# A helical minibinder against a Bacteroidota thioesterase domain

A tyrosine on a target helix stood out in this site, its ring set among small nonpolar side chains and polar loops. The target was a thioesterase domain-containing protein from Bacteroidota, and the design a 63-residue minibinder.

Target: MQEKTTKIIEGIKAVIGKEEQLSPSPFMNWLKPVAVAAEYGSLTFEYKIREEMTNPMGHLHGGVIAGIIDDIMGATVYSLEKSSYFVTVNLSVDYFAPAVLGDVIHATTKVVKEGKTVINVGCELWLPAKKRLLAKASSNLMRLH

Starting binder: MSLEEAIKEAIEAIDEAISEVMNSPGGDPSKGARAIFRLLWIRHQLKIIKEEEEEREEEREEQ

Computed backbone of the complex, before any changes:
């Protein structure tokens, strides 16, 4: 089979369903993602909503949602093994529905355009148990140098 | 040995180590997952450094 892959993608695949540290990033490790799927240009991570992630109404904080999305988008570009660093230059998030303490959510990314200078990544955040779309996002990451 | 050649050899050694753990019969790759992901991170940094050096060399030759 000649499907495109990278060593990072294969590493993520090897730990699907397991609570492992997927990178040295302290922020990612604080989020505690569990890999659900990995392929070239698309990652799916699962997150369990903890009390410190909620606002005073008990809903998953919008800032944490943006943090989750930004983190998995960065991980997605990292998994492509590009020969330059890419940095986020924008993040647009549309919020549709809340999640609460104890919910298990999925973030799925898709590389929309893999350019030499700019990579565009989309992301959807779902509550799978209720088939509910929580948020949808888009971001451009720009090559440094 | 040049810096670029040393980086290439380091990347190759990292690749061999990762493959050995990932393909070990009877091994559980998740047991070494933290180490593997740390090695993958370092490998990524080295590849970027190598590419930057190659780009600088090409720019000088275009003078």
């Amino acid at each position: 089979m000649q499907e495109k892959t990278t060593k990072i993608i294969e590493g993520i695949k090897a730990v699907i369903g397991k609570e492992e540290q997927l990178s040295p990033s302290p922020f990612m490790n604080w989020l505690k993602p569990v890999a659900v799927a990995a392929e070239y240009g698309s990652l799916t991570f699962e997150y369990k909503i903890r009390e410190e992630m909620t606002n005073p109404m008990g809903h998953l904080h919008g800032g944490v949602i943006a943090g989750i999305i930004d983190d998995i988008m960065g991980a997605t570009v990292y998994s492509l093994e590009k020969s330059s660093y890419f940095v986020t230059v924008n993040l647009s998030v549309d919020y549709f529905a809340p999640a609460v303490l104890g919910d298990v959510i999925h973030a799925t990314t898709k590389v929309v355009k893999e350019g030499k200078t700019v990579i565009n990544v989309g992301c959807e955040l779902w509550l799978p148990a209720k088939k509910r779309l929580l948020a949808k996002a888009s971001s451009n990451l720009m090559r440094l140098h | 040995m040049s810096l670029e050649e040393a980086i290439k050899e380091a990347i190759e050694a990292i690749d061999e180590a990762i493959s050995e753990v990932m393909n070990s019969p009877g091994g559980d790759p998740s047991k070494g997952a933290r180490a593997i992901f740390r090695l993958l991170w370092i490998r990524h940094q080295l590849k970027i450094i190598k590419e930057e050096e190659e780009e600088r060399e090409e720019e000088r030759e275009e003078q």

That tyrosine, Tyr78, faced the binder's second helix. All structures and binding outcomes here were computed, with nothing measured at the bench.

## The aromatic pair and the connecting loop

Step 1 changed binder tryptophan 41 to tyrosine, and the variant was predicted to match the starting design. The smaller ring still lay against target Pro24 and Tyr78, and the backbone hydrogen bond to Tyr78 survived, suggesting that either aromatic fitted. Binder Pro29 lost touch with target Ala14. Tryptophan stayed.

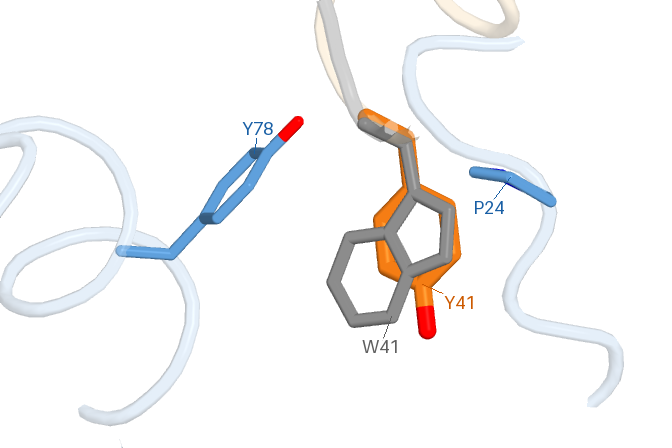
Tryptophan 41 to tyrosine beside target Pro24 and Tyr78, with the old side chain gray, the new one orange and target residues blue. In every panel, a dashed line is a polar contact in that particular model; the text counts only contacts that most of the models share.

Step 2 combined phenylalanine 37 to glycine with glutamate 55 to tryptophan, and modeling suggested a large loss of affinity. Binder Phe37 had covered target Gly11, Ile12, Val15 and Leu22, whereas Glu55 had only grazed target Arg143. The variant could not be placed reliably and was dropped. Uncovering the nonpolar patch seemed the likelier cause, though neither substitution was tested alone.

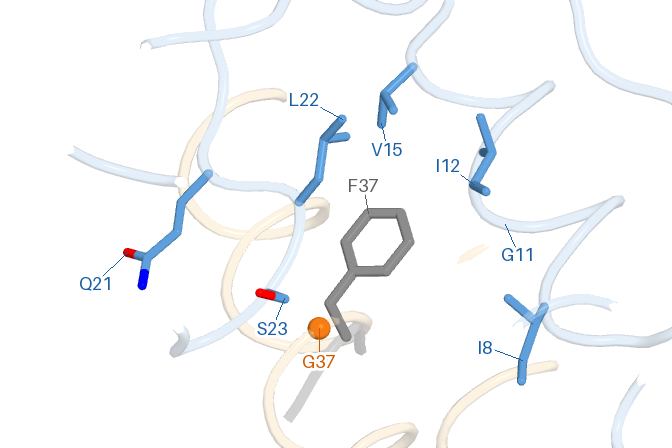
Phenylalanine 37 to glycine among target Gly11, Ile12, Val15 and Leu22.

Step 3, proline 29 to threonine, ranked higher for predicted binding and became the running best. Binder Pro29 had rested on target Ala14, but threonine found no lasting partner. Binder Asp28 lost its salt bridge to target Lys18, and binder Ser30 traded packing against Lys18 and Glu20 for a hydrogen bond to Glu20. Removing proline's backbone constraint may have let the loop settle better.

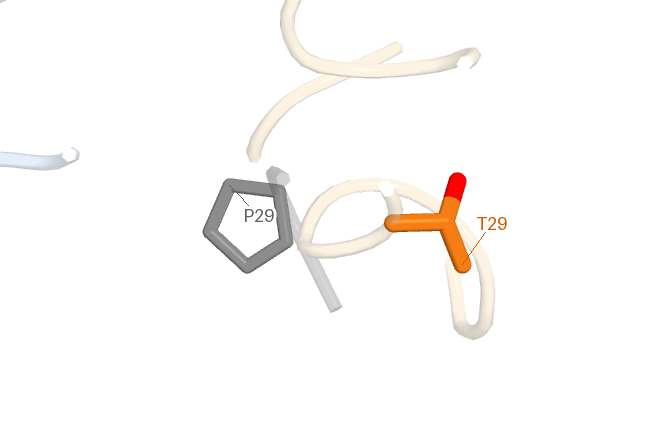
Proline 29 to threonine, with the old binder laid onto the new pose.

## Along the binder's helices

Step 4, aspartate 15 to glutamine, gave a variant expected to bind far less avidly than the running best. Binder Asp15 had only brushed target Lys7, yet its replacement left no dependable pose. Lost attraction to the lysine may have mattered, but so slight a contact did not explain the size of the drop. Aspartate stayed.

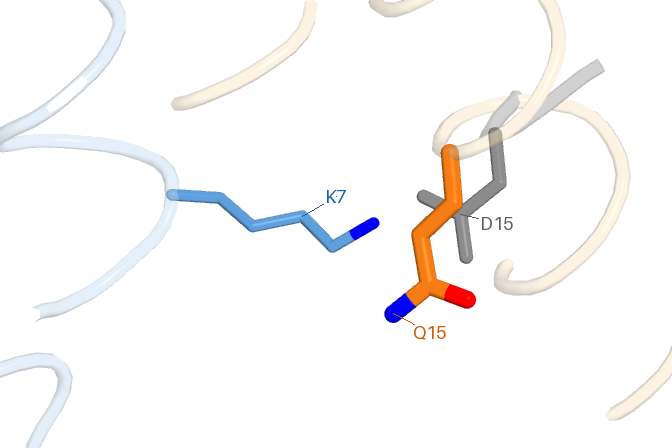
Aspartate 15 to glutamine near target Lys7.

Step 5, glutamate 62 to glycine, was predicted to bind about the same as the running best. Neither residue engaged the target from this end of the helix. Binder Arg34 gained a hydrogen bond to target Gln21 without evident benefit, and the substitution was not kept.

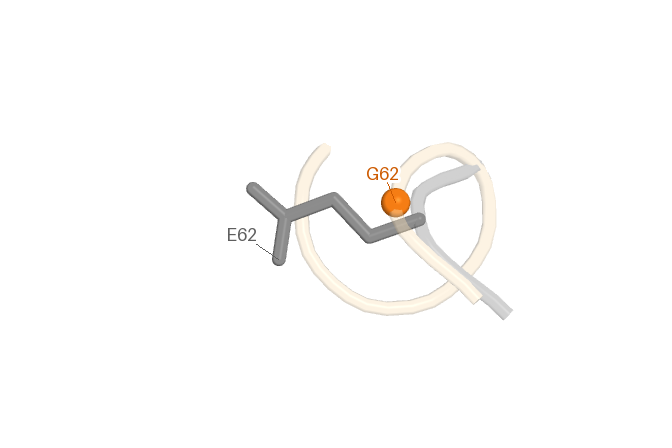
Glutamate 62 to glycine, with no target residue close enough to draw.

Step 6, phenylalanine 37 to valine with tryptophan 41 to methionine, was computed to be highly detrimental to binding. The rings had covered the target's nonpolar patch and its Pro24 and Tyr78, and without them no convincing complex emerged. Both replacements were hydrophobic, so size or shape probably mattered at one or both positions. The pair was discarded.

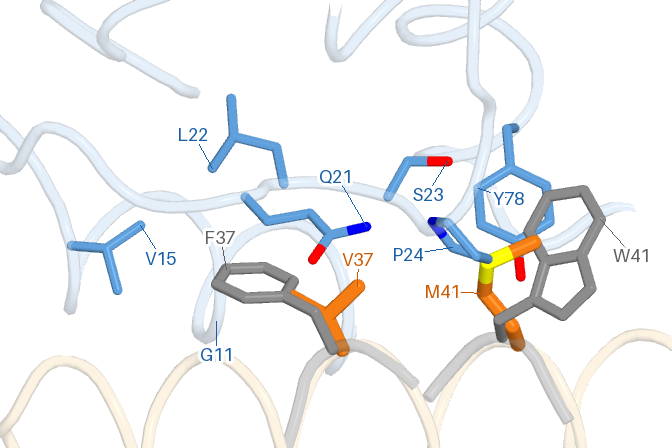
Phenylalanine 37 to valine and tryptophan 41 to methionine near target Val15, Leu22, Pro24 and Tyr78.

Step 7 changed aspartate 15 to glutamate, phenylalanine 37 to methionine, leucine 40 to methionine and lysine 47 to aspartate. The running best remained by far the better predicted binder. Binder Leu40 had leaned on target Lys7 and Ile8, and binder Lys47 had paired with target Glu81. Flexible methionines might have packed poorly, or aspartate repelled Glu81, but the pose was uncertain and the causes inseparable.

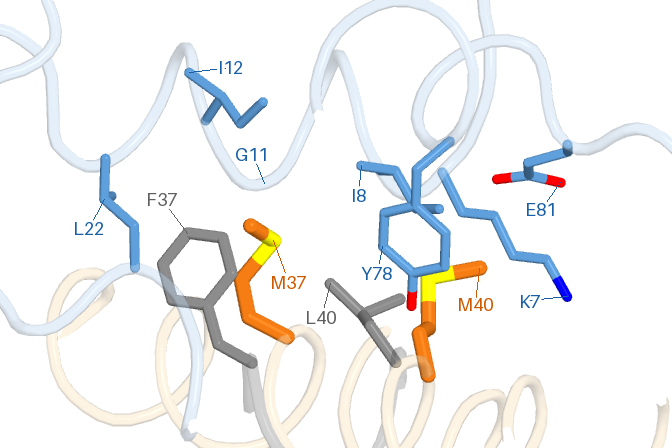
Phenylalanine 37 and leucine 40, each to methionine, near target Lys7, Ile8, Ile12 and Leu22.

## Around target Lys7, Glu81 and Ser83

Step 8 changed glutamate 51 to glutamine, and modeling suggested that the binder retained its affinity. Acid and amide both rested against target Ser83, so that contact apparently needed no charge. The running best was unchanged.

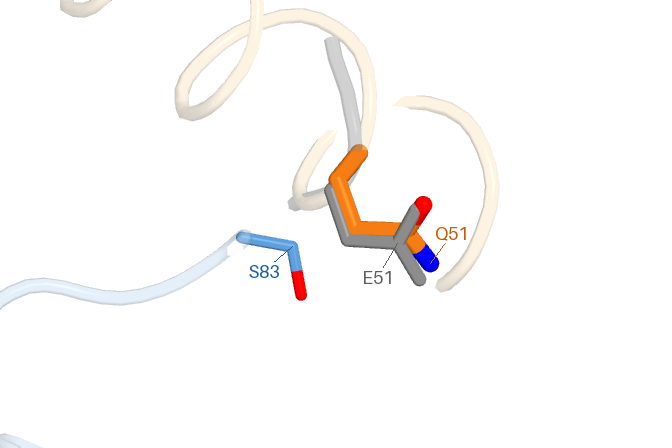
Glutamate 51 to glutamine beside target Ser83.

Step 9, arginine 43 to glutamate, ranked about level with the running best for predicted binding. Binder Arg43 had formed a salt bridge with target Glu81 while crowding the positively charged target Lys7. Glutamate paired with Lys7 instead, as did binder Asp15, while binder Lys47 now sat near that lysine. Gains and losses seemingly cancelled, and arginine stayed.

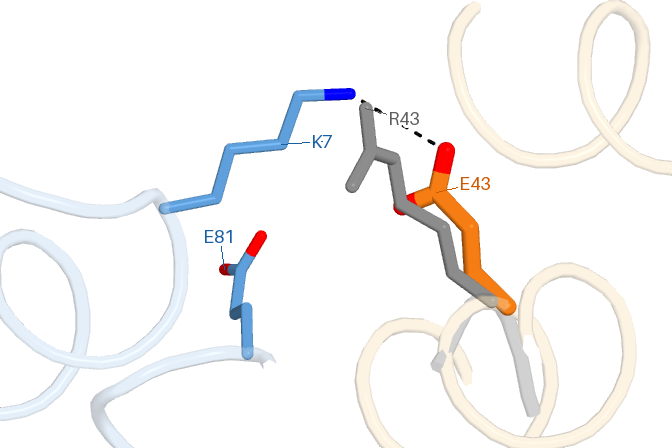
Arginine 43 to glutamate with target Lys7 and Glu81.

Step 10, glycine 26 to valine with lysine 47 to isoleucine, was expected to bind more avidly than the running best, and both were kept. Binder position 47 exchanged its salt bridge with target Glu81 for packing against Ser83, and binder His44 gained a hydrogen bond to the backbone of target Lys82. A closer fit to this target loop may have helped. Val26 made no stable contact but could have shaped the binder's own loop.

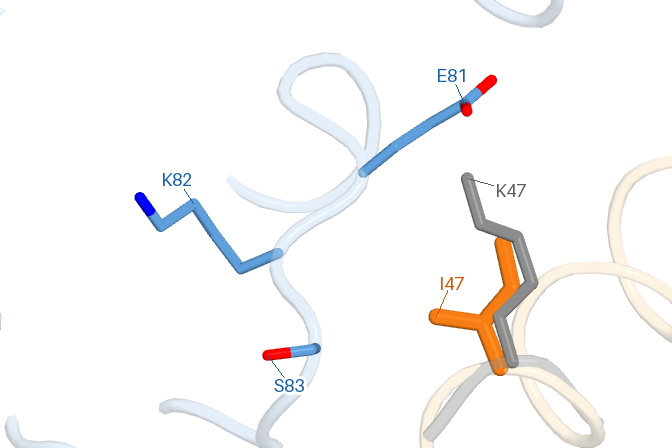
Lysine 47 to isoleucine beside target Glu81, Lys82 and Ser83.

Step 11 changed glutamate 4 to alanine, histidine 44 to glutamine, glutamate 51 to glutamine and glutamate 55 to aspartate. The set was predicted to bind better and was carried forward. Like histidine, Gln44 touched target Tyr78 and Glu81 and hydrogen-bonded to the Lys82 backbone. Gln51 stayed on target Ser83, and binder positions 4 and 55 had no regular partners. These unchanged contacts did not explain the gain.

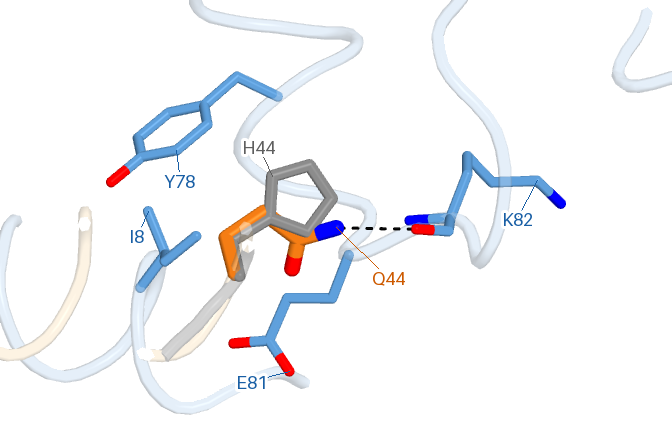
Histidine 44 to glutamine among target Ile8, Tyr78, Glu81 and Lys82.

## The second helix and the target's loops

Step 12 combined alanine 33 to lysine, phenylalanine 37 to tyrosine, leucine 40 to valine and glutamine 51 to glycine. The set was modeled as strongly detrimental to binding and was dropped. Every replaced residue had touched the target, including Ala33 against target Glu20, and no trustworthy pose remained. Burying a hydroxyl in the nonpolar patch was one possible cost, and shorter reach toward target Ile8 another.

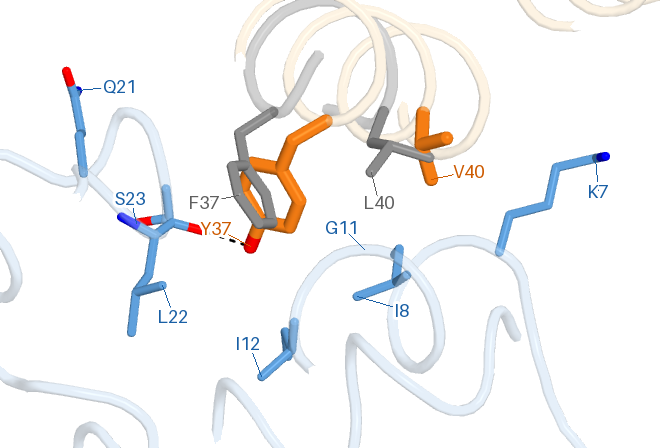
Phenylalanine 37 to tyrosine and leucine 40 to valine near target Lys7, Ile8, Ile12 and Leu22.

Step 13, serine 30 to lysine, was predicted to match the running best and was not kept. Serine's hydrogen bond to target Glu20 gave way to a salt bridge with it and a hydrogen bond to the backbone of target Glu19. Ordering a long, hydrated side chain may have offset any benefit.

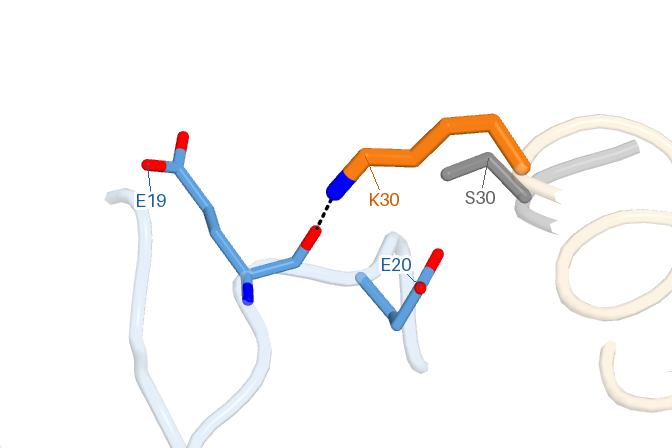
Serine 30 to lysine beside target Glu19 and Glu20.

Step 14 changed arginine 43 to leucine, glutamine 44 to arginine, glutamine 45 to phenylalanine and isoleucine 48 to valine. Modeling suggested a steep loss of affinity, and none was kept. Leucine could not reproduce the salt bridge to target Glu81, nor phenylalanine the hydrogen bond to target Tyr85. Arginine may have crowded target Tyr78, and valine offered less surface to Ser83, Ser84 and Tyr85. The complex was too uncertain to distinguish these explanations.

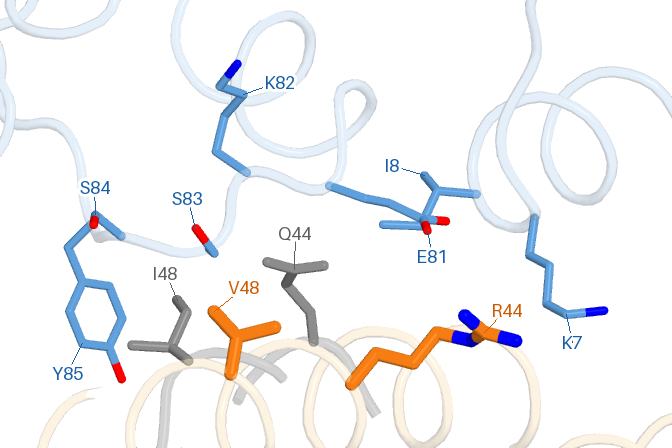
Glutamine 44 to arginine and isoleucine 48 to valine near target Glu81 through Tyr85, with the variant laid onto the earlier design's pose.

Step 15 combined serine 19 to aspartate, serine 30 to lysine, isoleucine 36 to valine and glutamate 52 to glutamine. Benchmarked against the running best, the variant ranked higher for predicted binding and replaced it. Binder position 19, previously unengaged, formed a salt bridge with target Lys7, a plausible contributor that was never isolated. Position 30 moved its hydrogen bond from target Glu20 to the Glu19 backbone, while binder positions 36 and 52 still lacked persistent contacts.

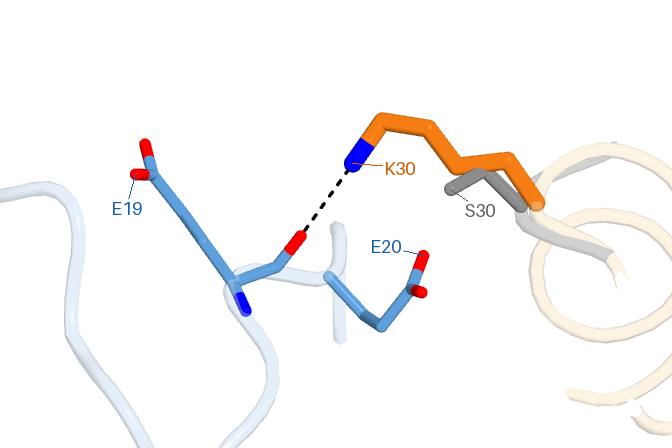
Serine 30 to lysine near target Glu19 and Glu20.

Step 16 returned lysine 30 to serine, giving a variant expected to bind about as well as the running best. The hydrogen bond shifted from the backbone of target Glu19 back to Glu20. Lysine stayed, although the tie suggested that the preceding gain came from the other substitutions.

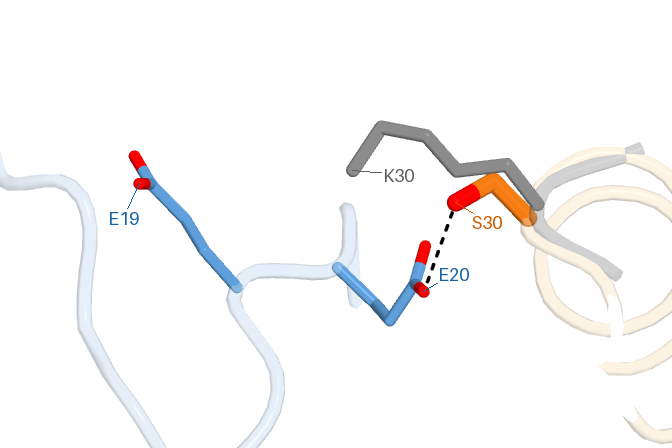
Lysine 30 to serine beside target Glu19 and Glu20.

## The whole interface

The design from step 15 was the overall best, predicted to bind far better than the start, with a confidently modeled interface.

Final binder: MSLAEAIKEAIEAIDEAIDEVMNSPVGDTKKGARAVFRLLWIRQQLIIIKQQEEDREEEREEQ

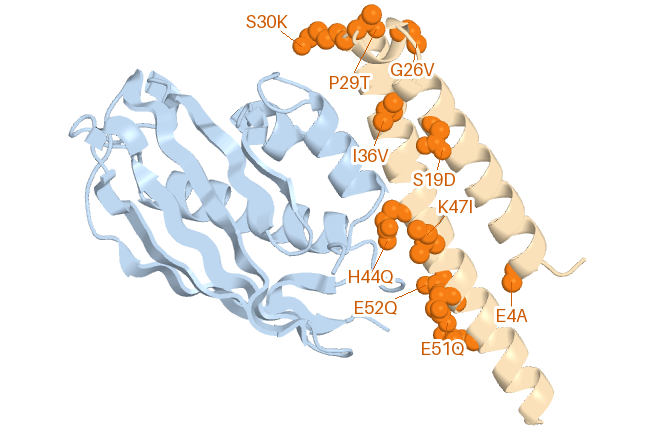
The final complex, with the target pale blue, the binder pale orange and side chains that differ from the start as orange spheres.

The predictions favored a hydrophobic center on the second helix: Phe37 over target Gly11, Ile12, Val15 and Leu22, Leu40 against Lys7 and Ile8, and tryptophan or tyrosine at 41 against Pro24 and Tyr78. Further along, the favored binders placed histidine or glutamine at 44 to bond with the target's Lys82 backbone, Gln45 to bond with Tyr85, and isoleucines at 47 and 48 against the Ser83 loop. Binder aspartates at 15 and 19 faced target Lys7, while binder positions 30, 43 and 51 tolerated changes of charge.

The predictions argued most directly against glutamine at 15. They also disfavored replacing 43, 44, 45 and 48 together as tried here, and every variant lacking Phe37, although each of those carried other substitutions too.